Nanobody substitutions against an Agrobacterium DUF7352 protein

The target was a DUF7352 domain-containing protein from Agrobacterium, and the sequence used may represent just one domain of it. The site combined strands and loops.

Target sequence: MAIAVHKQSIDLNKDVQSDSTVTLKLPPWSEILAIAEQEVGSGRLAVWYRCNPGLPSDCDRTIHVVGIGHPCPPKVKARYISTILLHGGSLVLHFFEEAA

Starting nanobody: DVQLVESGGGSVQAGGSLRLSCAASGRTSIIDGYAWFRQAPGKEREFVVAINLKWGLISYADSVKGRFTISVDNAKDTVYLQMNSLKPEDTAVYYCAALRDNYDKFEWTIYWGLGTQVTVSS

Residues are numbered sequentially along each chain, without an antibody numbering scheme. At the site, the target's strands supplied C59 and charged residues such as K25, E31, R50, D60, R61, R79 and E97. Its loops supplied P28, W29, N52, L55 and D58, along with the chain ends, M1 to I3 and A99 to A100.

All structures and binding outcomes here were computational predictions, not experimental measurements. The starting nanobody reached the site with all three CDRs and part of its framework. A script chose the substitutions, applying each to the running best, which at first was this starting sequence.

1. D101→Y replaced a CDR3 aspartate that formed a salt bridge with target R50. The modelled interface deteriorated, and the substitution was dropped. The variant could not be placed with confidence, so no contacts could be assigned to the tyrosine. A bulky ring may have fitted poorly here, but the result did not establish that the salt bridge itself was needed.

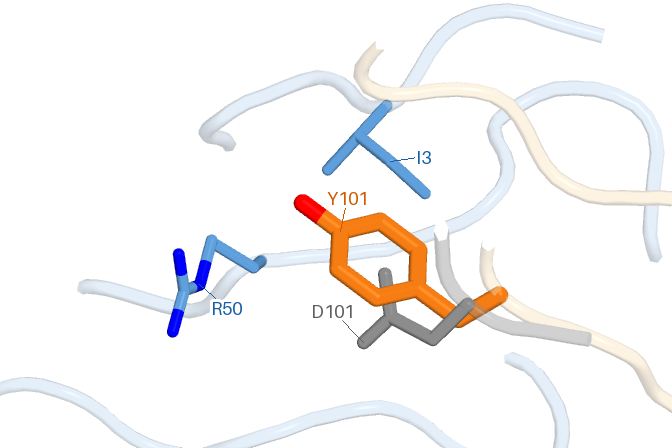
D101→Y beside target I3 and R50, with the old side chain in gray, the new one in orange and target residues in blue. Here and below, any dashes link polar atoms that lie close in one sampled model; the description keeps to bonds found in a majority of the models.

2. F106→N changed a CDR3 phenylalanine that only grazed target I3. The modelled interface held about level, leaving the running best as it was. Asparagine lay against target I3 and made hydrogen bonds to its backbone and to target R50. These bonds may have done little more than repay the cost of taking a polar amide out of water.

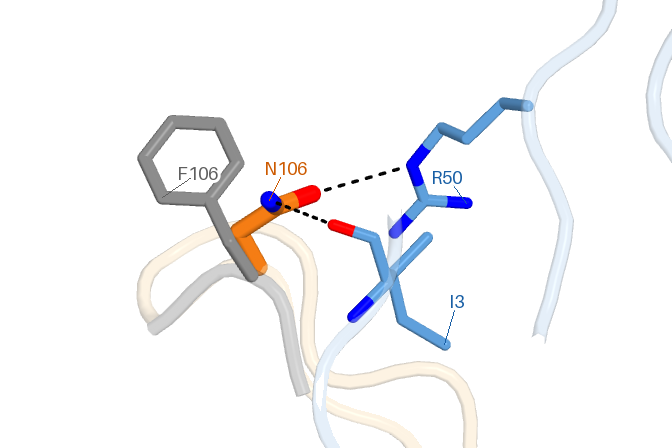
F106→N with target I3 and R50.

3. Y34→R altered a CDR1 residue whose backbone was hydrogen-bonded to target W29. There was no appreciable change in the modelled interface, and tyrosine stayed. Arginine made the same bond, as might be expected of a contact that used the main chain and needed no particular side-chain group.

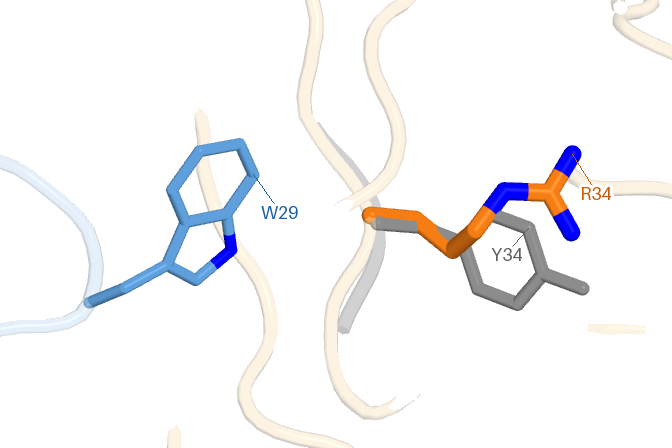
Y34→R near target W29.

4. G33→A added a methyl group to a CDR1 position in faint contact with target W29. The modelled interface came out much the same, so the alanine was not kept. It rested against target W29, as binder A97 now did, and binder F37 met target P28. However, the backbone hydrogen bond from binder I51 to target W29 disappeared, and the gains and the loss may have offset each other.

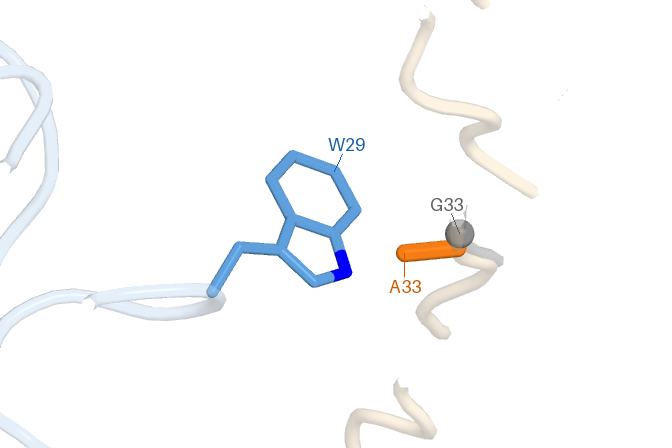
G33→A beside target W29.

5. Y103→E put an acid in place of a CDR3 tyrosine that lay against target R50. The modelled interface neither improved nor deteriorated, and the design was set aside. Despite a charge complementary to the arginine, glutamate found no lasting contact with the target. This suggested that the tyrosine's contact contributed little, and that a nearby opposite charge was not enough to produce a salt bridge.

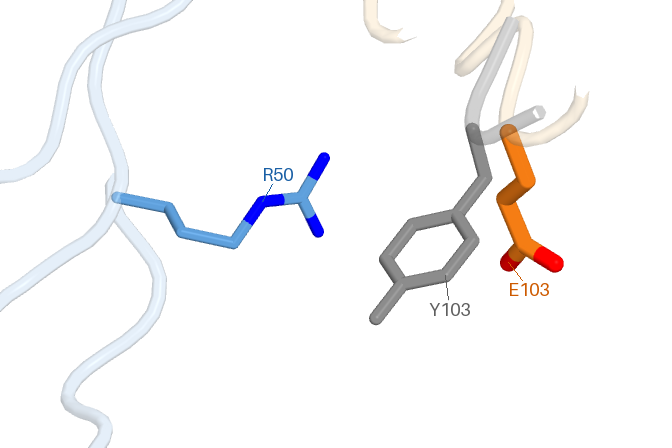
Y103→E with target R50.

6. F106→I exchanged the CDR3 ring that brushed target I3 for a branched aliphatic side chain. This left the modelled interface essentially unchanged, and phenylalanine was retained. Isoleucine made equally slight contact with target I3. With aromatic, aliphatic and amide side chains faring alike, this position appeared to be permissive.

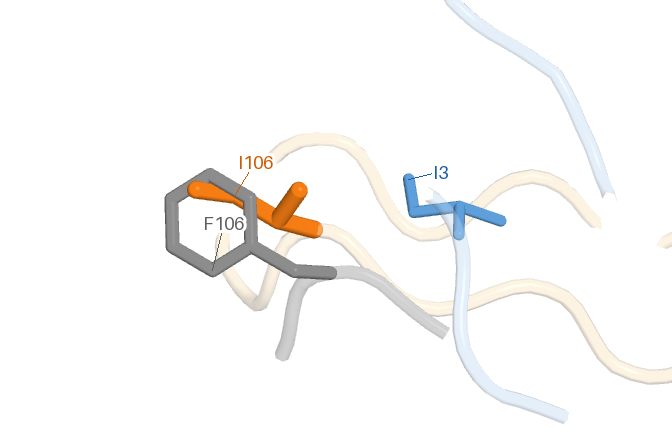
F106→I next to target I3.

7. G56→E introduced a charged side chain at a CDR2 glycine that just reached target A100. The modelled interface was about as good as before, and the running best stood. Glutamate made no persistent contact with the target. It probably remained in solvent, where its charge would cost little and earn little.

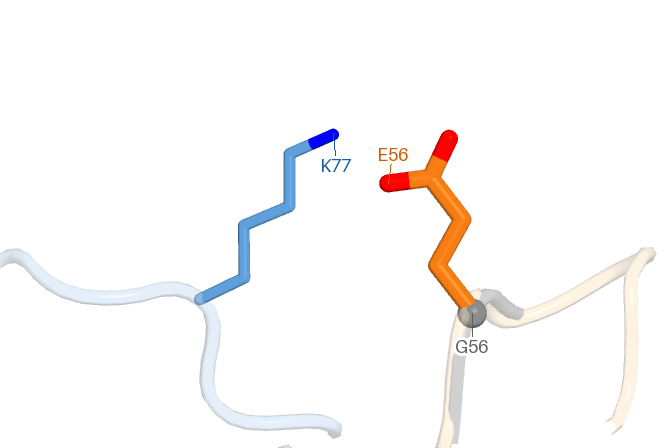
G56→E shown with target K77.

8. Y103→L replaced the CDR3 tyrosine resting on target R50 with a smaller hydrophobic residue. No clear shift in the modelled interface followed, and leucine was not adopted. It only skimmed target R50. Loosening this contact without a penalty again suggested that the ring bore little of the load.

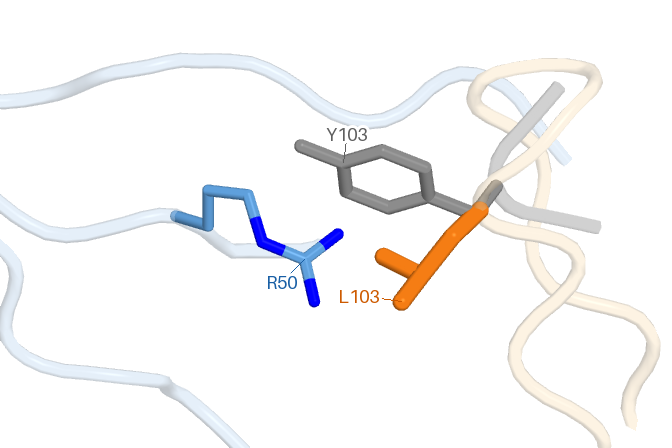
Y103→L beside target R50.

9. Y103→Q placed a neutral amide at the same CDR3 position, where tyrosine met target R50. Once more the modelled interface stayed level, and tyrosine remained. Glutamine had no stable partner on the target. Acidic, hydrophobic and neutral polar replacements had now given the same result, pointing to a peripheral role for this side chain.

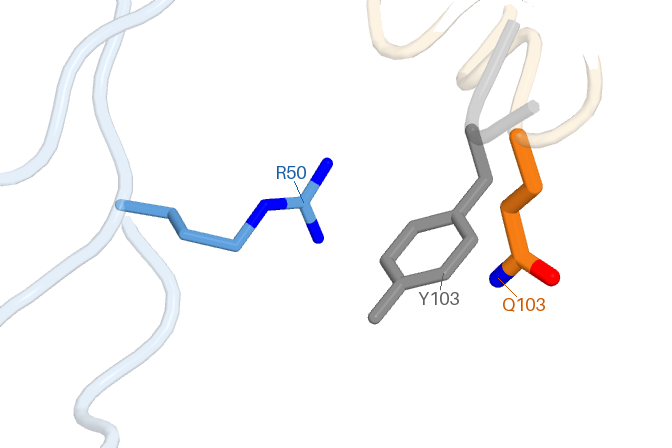
Y103→Q near target R50.

10. D101→R reversed the charge of the CDR3 aspartate paired with target R50. The modelled interface showed little net change, so aspartate was kept. Arginine lay against target E31, formed a salt bridge with it and hydrogen-bonded to the backbone of target W29. Binder Y103 and W108 also gained contact with target E31, including a hydrogen bond from the tyrosine, while W108 lost its contact with target N52. One charge pair seemed to stand in for another, an option that tyrosine at position 101 had lacked.

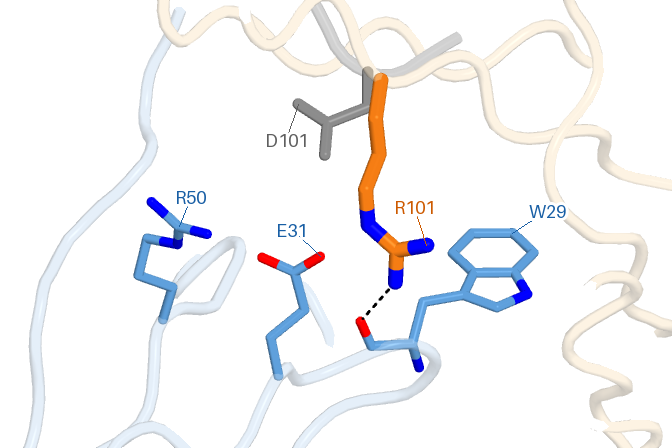
D101→R among target W29, E31 and R50.

11. I58→T made a CDR2 residue that leaned on target A100 smaller and more polar. The modelled interface was largely unaffected, and the substitution was not carried forward. In place of the old contact, the threonine's backbone formed a hydrogen bond with the backbone of target A99. The two ways of holding the target's C-terminal end were apparently of similar value.

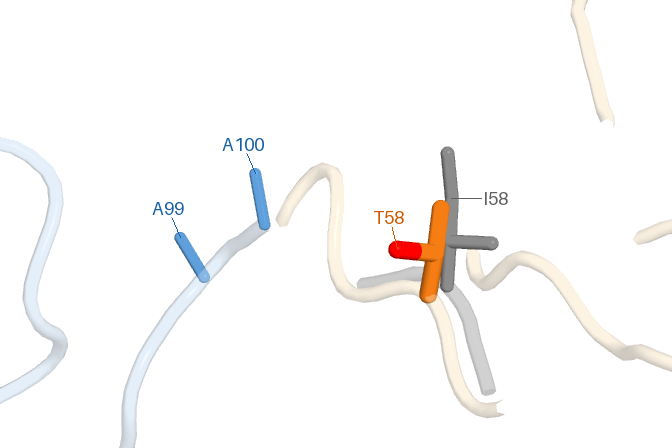
I58→T with target A99 and A100.

12. W108→Q removed a large CDR3 ring that contacted target I3, W29, C51 and N52. The modelled interface improved, and this design became the running best. Glutamine kept the contact with target I3, hydrogen-bonded to target N52 and made a main-chain hydrogen bond with the backbone of target M1. A slimmer, flexible amide probably suited this partly polar spot, offering the asparagine a partner while letting CDR3 settle against the target's N-terminus.

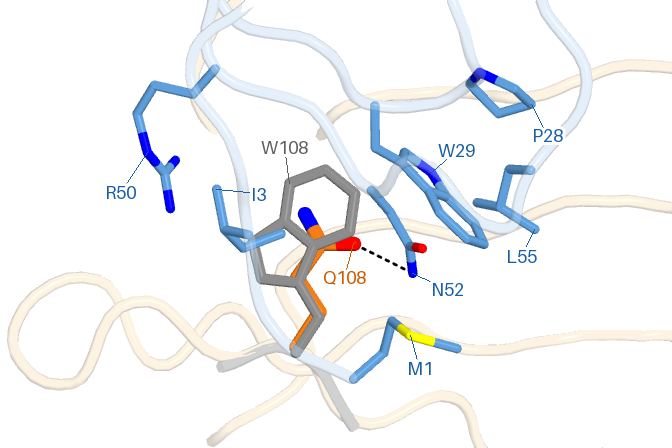
W108→Q with target M1, I3, P28, W29, R50, N52 and L55.

13. Y34→R was tried again, now alongside Q108, at the CDR1 position whose backbone bonded to target W29. The modelled interface remained comparable to the running best, which kept its tyrosine. This time arginine made only glancing contact with target W29, and binder K65 no longer lay closely against target D60. Neither change appeared to matter much, although the contacts did not show why.

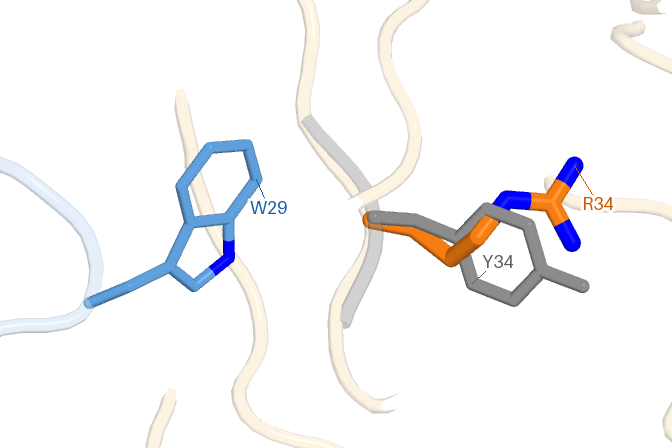
Y34→R shown with target W29.

14. Y34→M put a flexible, nonpolar side chain on the same CDR1 residue, with its main-chain bond to target W29. The modelled interface held steady, and methionine was not retained. The backbone hydrogen bond survived. Together with the arginine designs, this implied that the tyrosine's ring and hydroxyl added little to predicted binding.

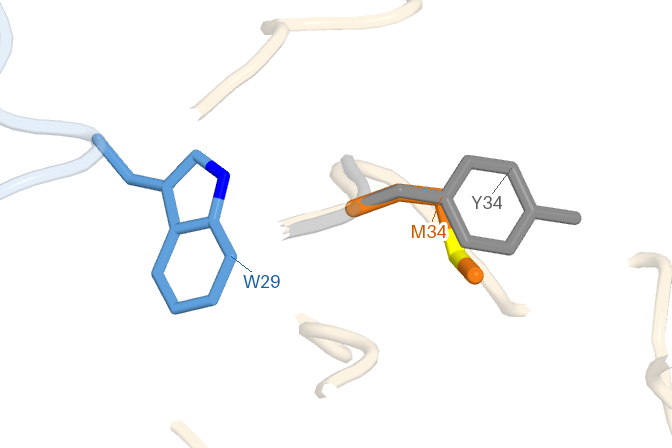
Y34→M beside target W29.

15. I51→L moved the branch point of a CDR2 residue that hydrogen-bonded to target W29 through its backbone. Little changed in the modelled interface, and isoleucine stayed. Leucine preserved the bond, presumably because a side chain of the same size and similar hydrophobicity left the main chain where it was.

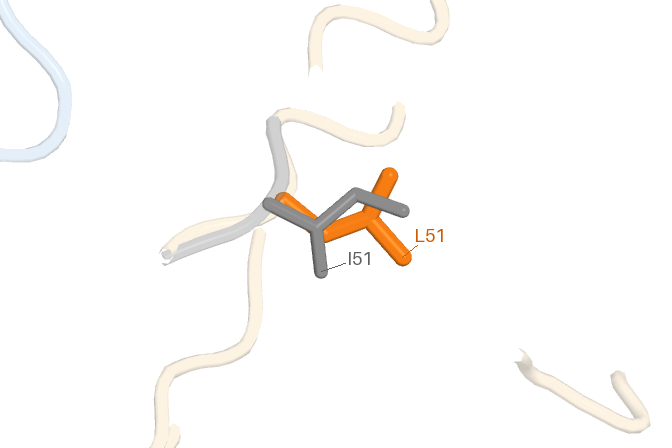
I51→L, with no target residue near enough to be drawn.

16. I110→T shortened a CDR3 side chain that sat against target W29 and L55, and gave it a hydroxyl. With this substitution the modelled interface deteriorated, and the design was discarded. Threonine still met target W29 but no longer reached L55. Isoleucine's larger nonpolar surface was probably needed to span these hydrophobic residues, and a hydroxyl would have been a poor replacement for it.

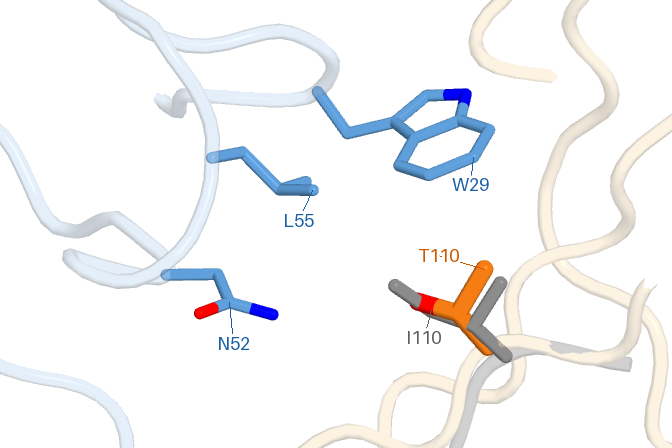
I110→T with target W29, N52 and L55.

17. S59→G removed the side chain of a CDR2 serine that touched target C59 and hydrogen-bonded to the backbone of target D60. The modelled interface improved greatly, making S59→G/W108→Q the running best. Glycine itself had only light contact with target C59 and D60, but neighbouring binder Y60 gained a main-chain hydrogen bond with the backbone of target D60. Binder K65 lost its close packing with that aspartate. Glycine's small size and conformational freedom likely let the two backbones align, so that the benefit appeared at the adjacent residue.

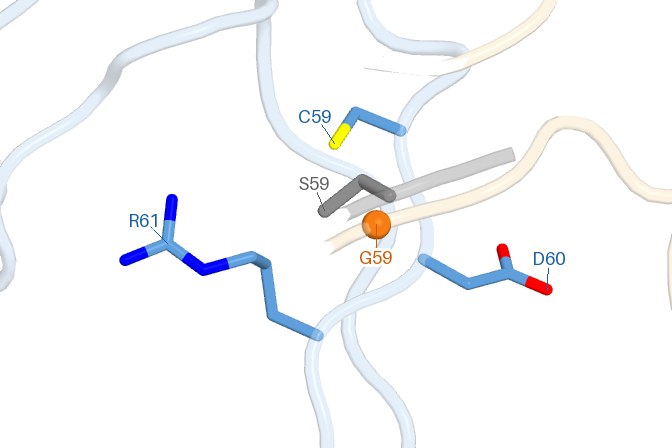
S59→G alongside target C59, D60 and R61.

18. G59→P placed a rigid ring at that CDR2 glycine, which lightly contacted target C59 and D60. The modelled interface deteriorated sharply, and glycine was kept. Proline pressed against target C59 and R61, binder F37 gained contact with target P28, and binder Q108 gained a hydrogen bond to target N52. However, the backbone pairings of binder Y60 with target D60 and binder G56 with target A100 were lost. Proline's bulk and restricted geometry probably pulled this stretch out of alignment, at a cost that the added contacts could not cover.

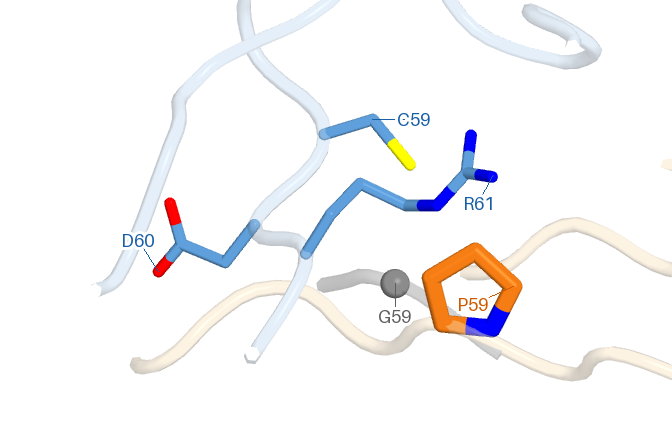
G59→P alongside target C59, D60 and R61.

19. L99→N exchanged a CDR3 leucine lying against target W29 for a polar residue of similar shape. The result was an improved modelled interface and a new running best. Asparagine stayed against target W29 and added a hydrogen bond to it. Binder A97 also gained contact with target W29, and binder D101 and Y103 reached target I3. Meanwhile target W29 lost its contact with binder A50 and its bond to the backbone of binder I51, and the salt bridge from binder D101 to target R50 disappeared. Combining packing with a hydrogen bond may explain the gain, though so broad a rearrangement prevented crediting any one contact.

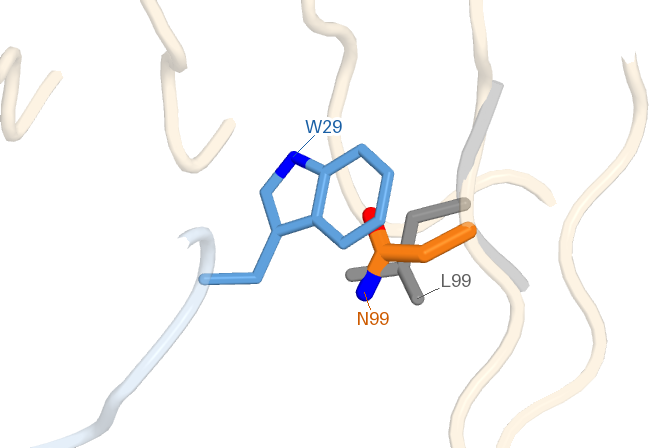
L99→N next to target W29.

The best design overall was S59→G/L99→N/W108→Q. Its modelled interface was greatly improved over that of the starting nanobody and was predicted with confidence.

Final sequence: DVQLVESGGGSVQAGGSLRLSCAASGRTSIIDGYAWFRQAPGKEREFVVAINLKWGLIGYADSVKGRFTISVDNAKDTVYLQMNSLKPEDTAVYYCAANRDNYDKFEQTIYWGLGTQVTVSS

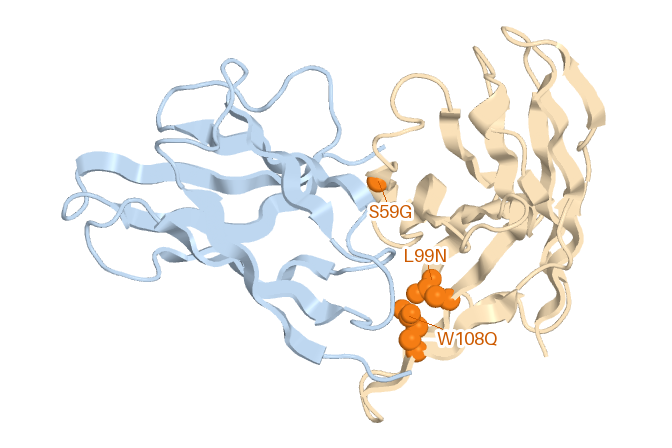
The whole final complex, with the target in pale blue, the binder in pale orange and the S59→G/L99→N/W108→Q positions as orange spheres.

The predictions favored a binder that surrounded target W29 and paired its own backbone with exposed target backbone. Around the tryptophan, they preferred asparagine to leucine at binder position 99, for packing combined with a hydrogen bond, and isoleucine to threonine at 110, for hydrophobic reach to target L55. The binder's A35, A97 and Y34 backbone completed this patch. At binder position 108 they favored glutamine over tryptophan, engaging target M1, I3, W29 and N52, while the backbone of binder F106 paired with that of target I3.

The largest predicted gain came from glycine at binder position 59, in a stretch where binder G56 and Y60 bonded to the backbones of target A100 and D60, respectively. The final interface also included binder F47 against target P28, D58 and C59, binder W55 against target R79, and binder L57 against target E97 and A99. Binder D62 and K65 formed salt bridges with target K25 and D60, respectively. These supporting side chains were never varied, so their importance remained untested.

The predictions argued against proline at binder position 59, tyrosine at 101 and threonine at 110. They were indifferent to the substitutions tried at 33, 34, 51, 56, 58, 103 and 106, and accepted either aspartate or arginine at 101. Added contacts alone were a poor guide. What the models favored was room for backbone pairing beside CDR2, well-placed amides in CDR3, and an intact hydrophobic contact across target W29 and L55.